# Fitting a helical minibinder to a zinc ribbon protein

A surface that mixes greasy side chains with charged and polar ones poses an awkward problem. A binder has to cover the hydrophobic parts without stripping water from polar groups and leaving them unpartnered. The site on this bacterial zinc ribbon domain-containing protein was such a surface, with methionine, valine and isoleucine lying among serines, glutamates and an arginine.

The target sequence: MMKTCAYCSEILDDSVMECPKCGRSMFIQTRTKAPSAGVSLKEDMALPKRTLSDLHLDILELLSEQRDFVNASQFIMSLPLENESQAQTAVMAIEEMVGAGLIEVKGRSKIRISPKGKETYDREKDLVGPE

The starting minibinder, 77 residues long: PSRSEIYRILQRHVEVIKRKIREEGMSLIVAMAEFGAAVMFEIRKNPEYREDFYEIMEELEEELEEFYEEVMRERNQ

This is the structural model for those sequences.
């Protein structure tokens, strides 16, 4: 499965945890053969090391700066994305975090960081990512 | 582009997303986010029509929600 780096447009295989061009991560670890979206985030949080990717943390940071629910389509439109492939990468990250309970949904199109999302972001924002 | 041309452009995106909802099980929030991305790139092609795109986008988001609800209702029968 392939994904476009949301920061530099490099084409990434799901097995690649860090973009080889910009060094940023887009993927949640534990992607092997079994689907583990959402649930694996909760289980990985018991470890002392960082579990969220750079992309997921950046999205949570931006949502935490909002005072209330924001329109998901307008939120995507506000990101510095150059093409639809990058946008799809960001949408997938949002979907993963909604499934994990880190992002709350209201109505058809409103999102905000959940209390669990804020706790996770605060815990992981100071952890060192892959170097 | 006229209003009717903008509507036609955006409706093409909506039809692709409707297919993903029906055939791939795409969730409503993902559908709305994906539609927002499509609208963003259309606006970049014609930035002076930004307000027209937003107006039609709102209309078509209602259509997407109604379609999603119809698909979910069909699956519960």
């Amino acid at each position: 499965m392939m994904k476009t780096c949301a920061y530099c447009s490099e084409i990434l295989d799901d097995s690649v945890m860090e973009c080889p061009k910009c060094g940023r991560s887009m993927f949640i670890q534990t992607r092997t053969k079994a689907p583990s979206a959402g649930v694996s985030l909760k289980e990985d949080m018991a470890l002392p090391k960082r579990t969220l990717s750079d992309l997921h943390l950046d999205i949570l940071e931006l949502l935490s700066e909002q005072r209330d629910f924001v329109n998901a389509s307008q939120f995507i439109m506000s990101l510095p994305l150059e093409n639809e492939s990058q946008a799809q990468t960001a949408v997938m990250a949002i979907e993963e975090m909604v499934g994990a309970g880190l992002i709350e949904v209201k109505g058809r199109s409103k999102i905000r960081i959940s209390p669990k999302g804020k706790e996770t972001y605060d815990r992981e924002k100071d952890l060192v990512g892959p170097e | 582009p006229s209003r009717s041309e903008i509507y036609r452009i955006l409706q093409r995106h909506v039809e692709v997303i409707k297919r993903k909802i029906r055939e791939e099980g795409m969730s409503l929030i993902v559908a709305m986010a994906e539609f927002g991305a499509a609208v963003m790139f259309e606006i970049r092609k014609n930035p002076e029509y930004r307000e027209d795109f937003y107006e039609i986008m709102e209309e078509l988001e209602e259509e997407l929600e109604e379609f999603y609800e119809e698909v979910m209702r069909e699956r519960n029968q």

All structures and outcomes here were computed, and none was measured in an experiment. At each step, a script made one or two changes to the parent sequence, meaning the best design up to that point.

## Around target S73

Step 1 combined M57S and E61D in the binder's third helix. M57 had rested against target S73 and M77, and E61 had hydrogen-bonded to S73. The prediction placed the variant below the parent sequence. Both shorter side chains only grazed the target, so lost reach probably outweighed the new contacts that formed elsewhere.

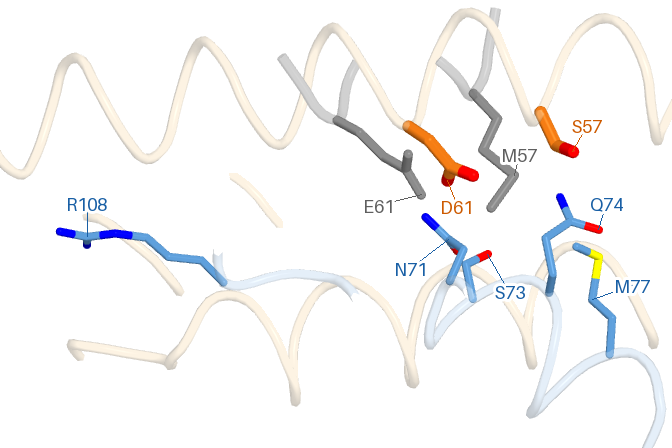
E61D and M57S near target N71, S73, Q74, M77 and R108, with old side chains in gray, new ones in orange and target residues in blue. In every panel, a dashed line is a polar contact in that particular model; some don't hold up in repeat predictions, and the text doesn't count them.

Step 2 tried E61Y, replacing the glutamate that bonded to target S73. Predicted binding got worse. The tyrosine packed against S73 and hydrogen-bonded to both it and target N71, so the contacts did not explain the decline.

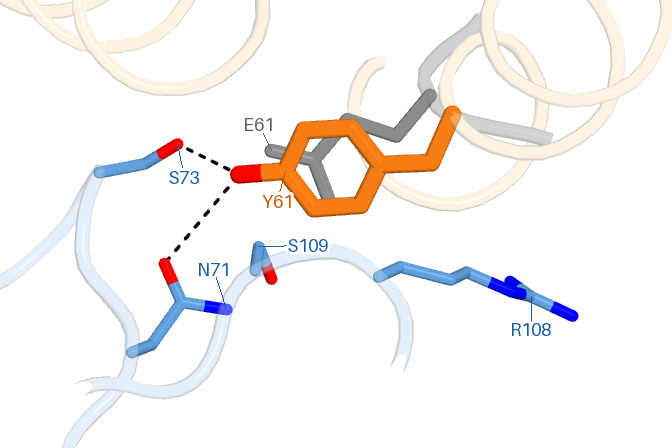
E61Y beside target N71, S73, R108 and S109.

Step 3 paired M32E in helix 2 with Y54W in helix 3, where the old residues had touched target S109 and M77, respectively. The modelled interaction kept about the same strength. E32 hydrogen-bonded to target N71 and S73, and W54 added target Q74, but binder E61 switched its bond from S73 to N71. The polar contacts may have been more reshuffled than improved, and neither change was kept.

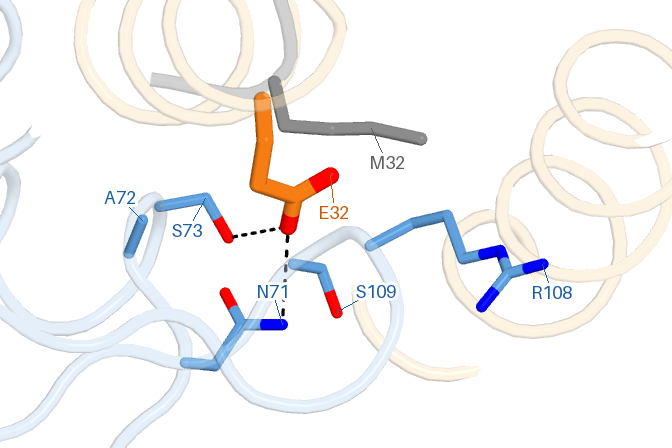
M32E among target N71, A72, S73, R108 and S109.

Step 4 made V30A and E61Q. The helix 2 valine had lain against target V91 and E95, while the glutamate bonded to target S73. The computation put the pair level with the parent sequence, which stayed in place. A30 touched only E95, which gained a hydrogen bond from binder S27. Q61 preserved the bond to S73, plausibly because glutamine matches glutamate's reach.

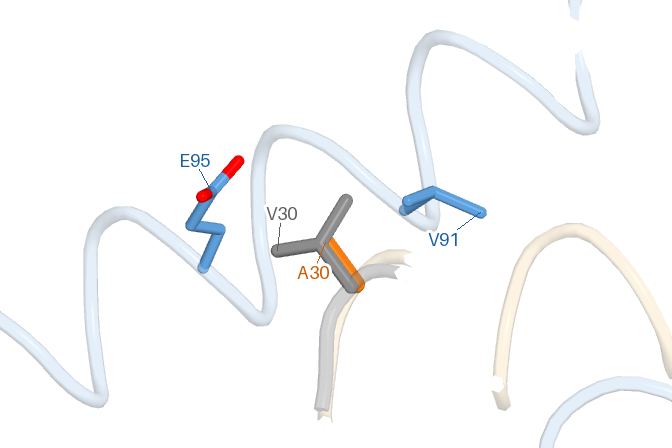
V30A next to target V91 and E95.

## The target's 81–84 stretch and the binder's first helix

Step 5 introduced F41W in helix 2, where phenylalanine had lain along target E82, N83 and E84. Binding was predicted to weaken. Tryptophan touched the same residues, leaving no clear cause, though its larger ring may have fitted less comfortably.

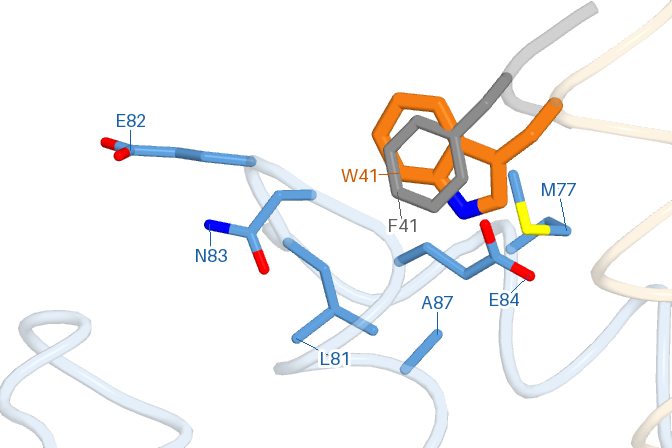
F41W with target M77, L81, E82, N83, E84 and A87.

Step 6 made Q11S in helix 1, at a position with no lasting contact with the target. The computed interaction held its strength. Serine was also out of contact, which probably explained the indifference, and the change was dropped.

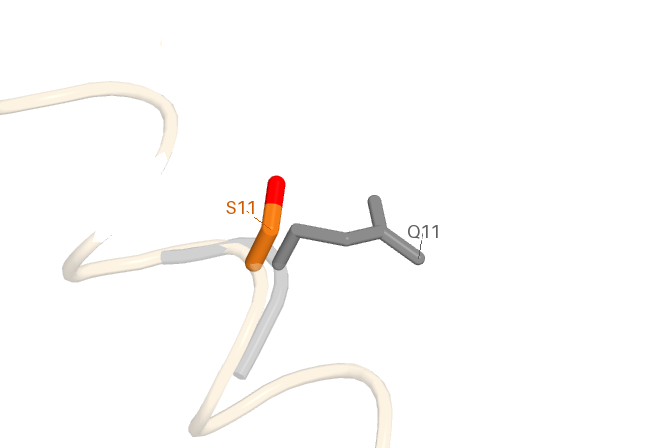
Q11S, with no target residue near enough to draw.

## The helix bearing target Q88 and V91

Step 7 joined E34M in helix 2 to Y68F in helix 3. E34 had only brushed target V91, and Y68 had no regular partner on the target. The variant came out above the parent sequence in the prediction, and both changes were carried forward. M34 settled against target Q88 and V91, while F68 stayed clear. A hydrophobic chain should suit valine better than a carboxylate does, although this step alone could not divide the credit.

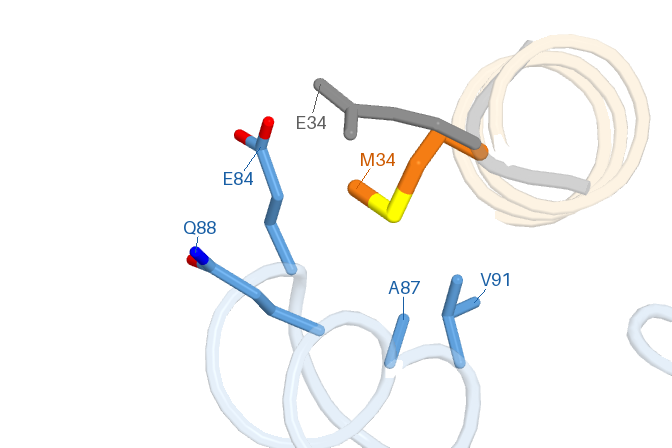
E34M facing target E84, A87, Q88 and V91.

Step 8 combined the reversal M34E with Y54M, replacing residues that had touched target Q88 and V91, and target M77, respectively. Predicted binding stayed about where it was, and the parent sequence stood. E34 again merely skimmed V91, while M54 maintained contact with M77. Either both changes mattered little or their effects cancelled.

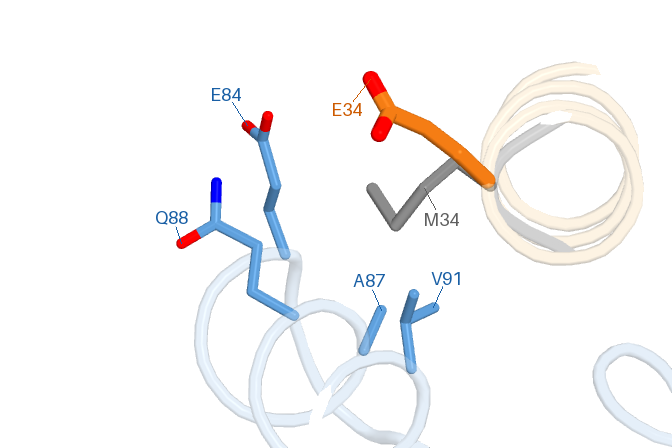
M34E facing target E84, A87, Q88 and V91.

Step 9 tried M34L and R44H, both in helix 2. M34 had covered target Q88 and V91, and R44 had hydrogen-bonded to the backbone of target L81. The modelled interaction lost strength. Leucine retained only V91, and histidine hardly reached L81. Losing arginine's long reach to the backbone was a plausible cost, but it could not be separated from the leucine's effect.

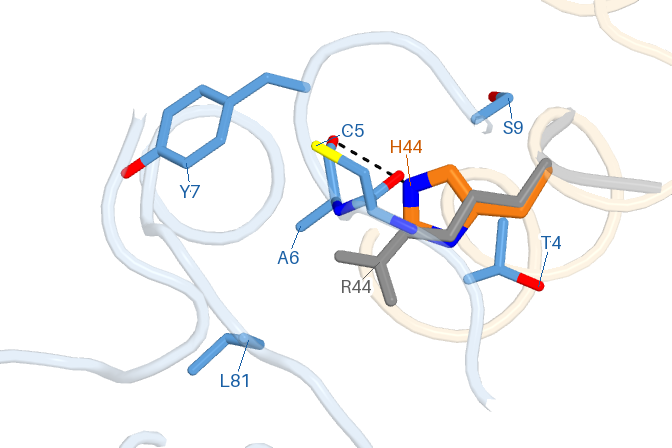
R44H near target T4, C5, A6, Y7, S9 and L81, with the old binder laid onto the new pose.

## Across the site to target R108

Step 10 made F41Y and E69I. F41 had lain along target residues L81 to E84, while E69 in helix 3 had formed a salt bridge with target R108. The prediction ranked the variant far below the parent sequence. No reliable bound arrangement emerged, so there were no new contacts to read. The added hydroxyl, the missing charge or both could have been responsible.

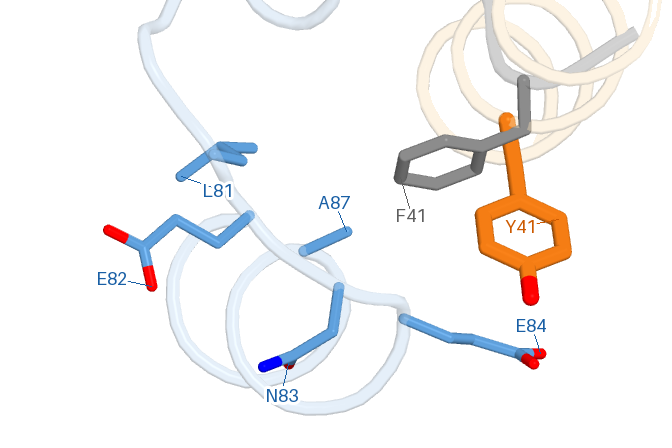
F41Y with target L81, E82, N83, E84 and A87.

Step 11 applied Y54M alone, where tyrosine had leaned on target M77. Predicted binding improved, and the change was kept. Methionine had the same partner, so its flexible chain perhaps simply fitted better. This design differed from that of step 8 only at binder position 34, suggesting that methionine there was also preferable to glutamate.

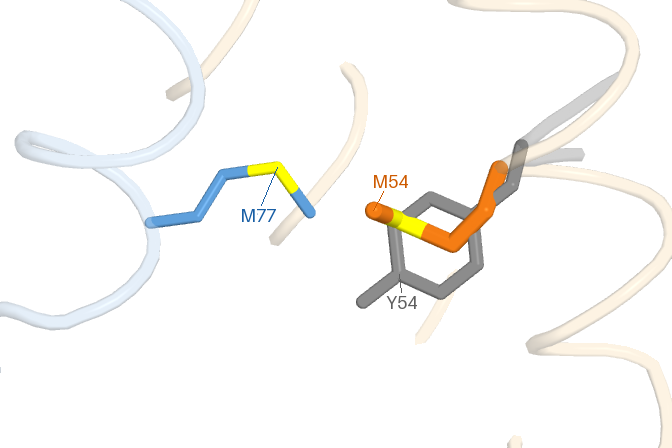
Y54M against target M77.

Step 12 introduced E61F and E69F, replacing the glutamates that hydrogen-bonded to target S73 and paired with target R108. The computed interaction lost a great deal of strength. The rings still touched those residues, but the hydrogen bond and salt bridge were gone. Nonpolar contact was apparently a poor substitute beside a hydroxyl and a positive charge.

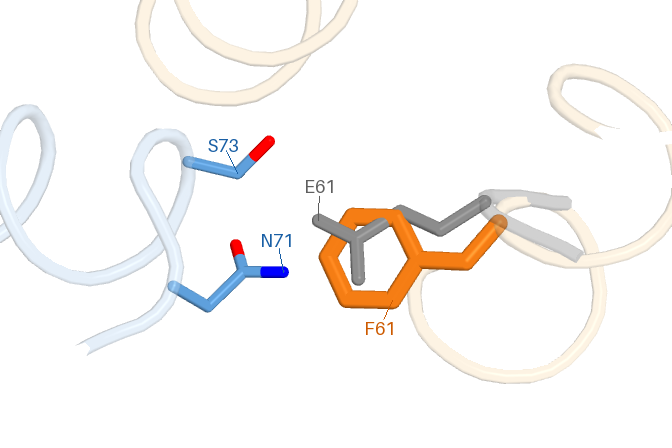
E61F beside target N71 and S73.

Step 13 paired L28M with V30A at the start of helix 2. L28 had touched target R108, and V30 had touched target V91 and E95. The calculation placed the pair above the parent sequence, and both were adopted. M28 stayed on R108 and A30 on E95, while binder M34 picked up target Q88 and binder E65 bonded to target S109. As in step 4, binder S27 gained a hydrogen bond to E95, hinting that alanine made room for it, though neither change was tested alone.

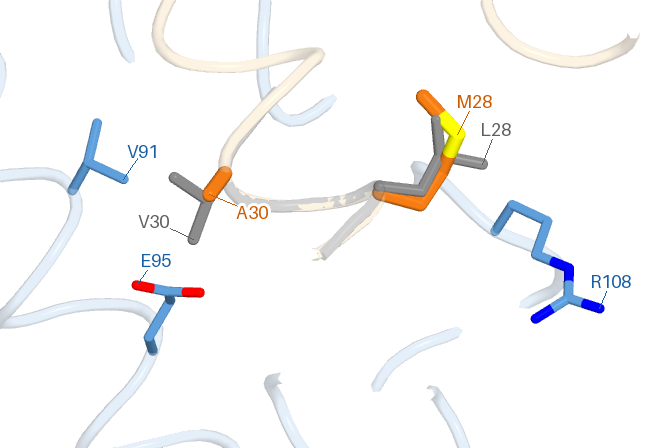
V30A and L28M near target V91, E95 and R108, with the old binder laid onto the new pose.

## Along the face of binder helix 2

Step 14 combined G36R with E61D. The glycine had sat just within reach of target S73, I76 and M77, and the glutamate had bonded to S73. Predicted binding got much worse, and the complex could not be modelled with confidence. Arginine may have been too bulky for so close an approach, but E61D had also been part of the decline in step 1.

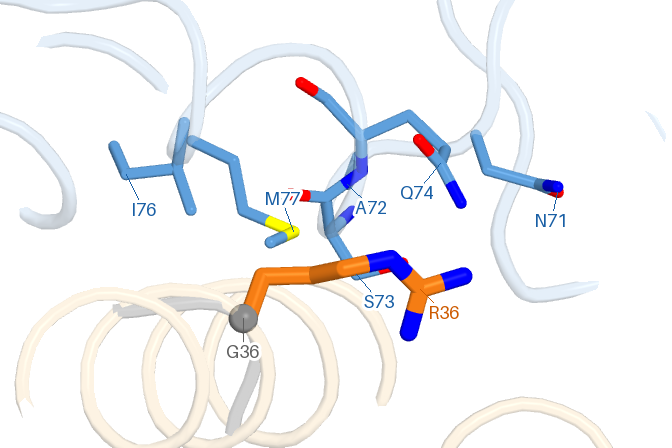
G36R among target N71, A72, S73, Q74, I76 and M77, with the variant laid onto the earlier design's pose.

Step 15 tried F41W with M57L, where the old residues had covered target L81 to E84 and target M77, respectively. The modelled interaction weakened. W41 bonded to the backbone of L81 and reached target A87, but L57 scarcely met the target and binder A33 lost target V91. The poorer packing may have outweighed the gains, and tryptophan had already fared worse on its own.

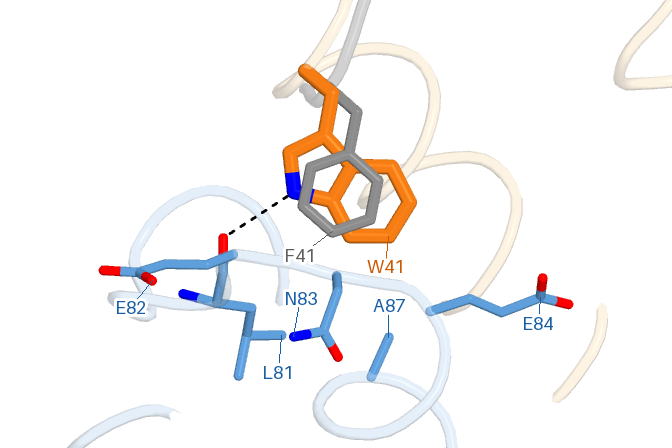
F41W with target L81, E82, N83, E84 and A87.

Step 16 made A33L, where alanine had nestled against target I76 and V91. The prediction left it level with the parent sequence, so alanine stayed. Leucine additionally reached target A72 and I94, suggesting that this hydrophobic patch had room for more bulk without rewarding it.

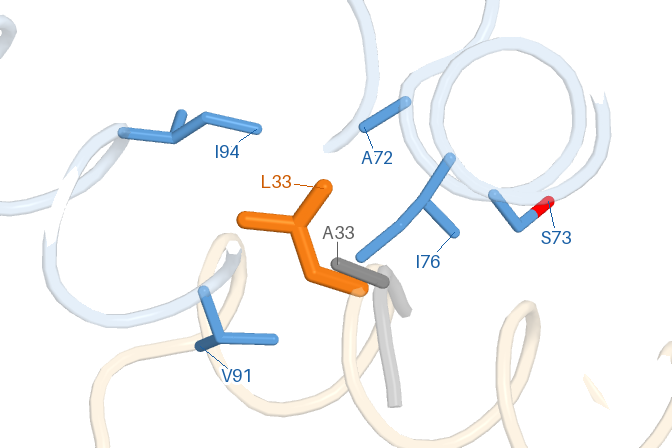
A33L among target A72, S73, I76, V91 and I94.

Step 17 combined F41M and M57A, again replacing the residues on target L81 to E84 and on target M77. Expected binding fell sharply. M41 held only N83, A57 lost steady contact, and binder M34 and M54 also came away from their partners. Trimming both side chains probably loosened the wider interface.

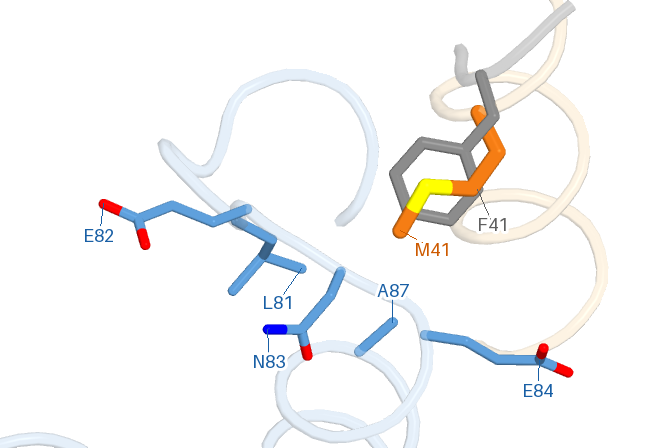
F41M with target L81, E82, N83, E84 and A87.

Step 18 paired M32A with M34I. M32 had touched target S109, and M34 had by then spread over target A87, Q88 and V91. The computed interaction gained strength, and both changes were kept. A32 made only glancing contact, I34 held Q88 and V91, and binder A33 lost V91. These contacts did not explain the gain, though smaller or stiffer side chains may cost less to fix in place.

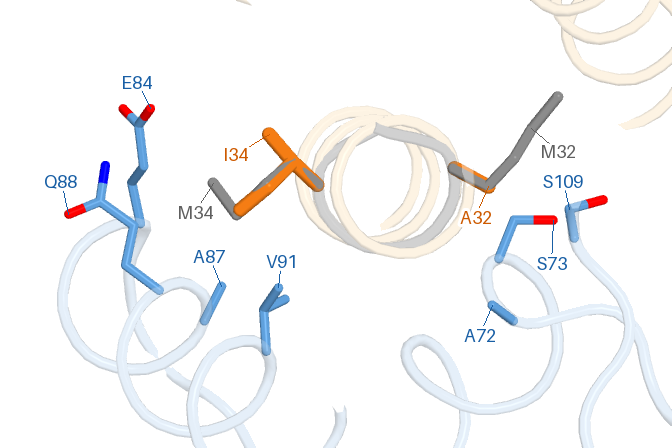
M34I and M32A near target A72, S73, E84, A87, Q88, V91 and S109.

## The whole interface

The design from step 18 was the best overall, carrying L28M, V30A, M32A, E34I, Y54M and Y68F. It was predicted to bind far better than the starting design, and its interface was modelled with confidence.

Its sequence: PSRSEIYRILQRHVEVIKRKIREEGMSMIAAAAIFGAAVMFEIRKNPEYREDFMEIMEELEEELEEFFEEVMRERNQ

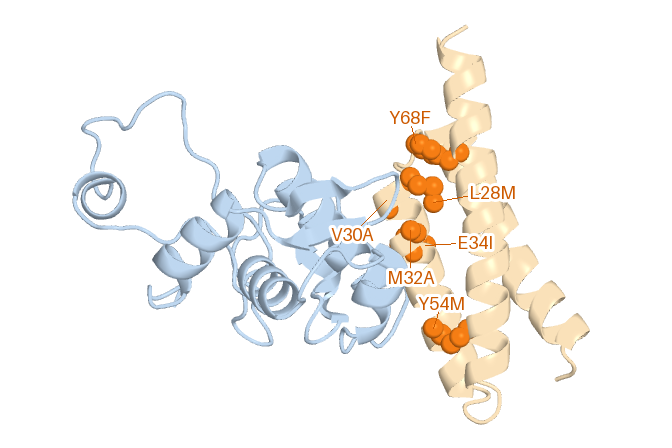
The final complex, with the target in pale blue, the binder in pale orange and side chains that differ from the start as orange spheres.

The predictions favored a hydrophobic center built from modestly sized side chains. Binder methionines 40, 54 and 57 gathered on target M77, A33 met target I76, and I29 met target V105 and S109. Position 34 did well with isoleucine or methionine against target Q88 and V91. At position 41, phenylalanine lay along target L81 to E84, and every variant that replaced it fared worse. Alanines at 30 and 32 and methionine at 28 were favored too, but only as members of pairs.

Around that center, the predictions favored polar side chains long enough to reach their partners: binder R44 to the backbone of target L81, glutamate or perhaps glutamine at 61 to target S73, and E69 to target R108. Binder S27 and E65 added hydrogen bonds to target E95 and S109. With the caution that most changes came in pairs, the predictions argued against aromatic rings at 61, nonpolar residues at 69, shorter side chains at 44, 57 or 61, and a bulky residue in place of G36.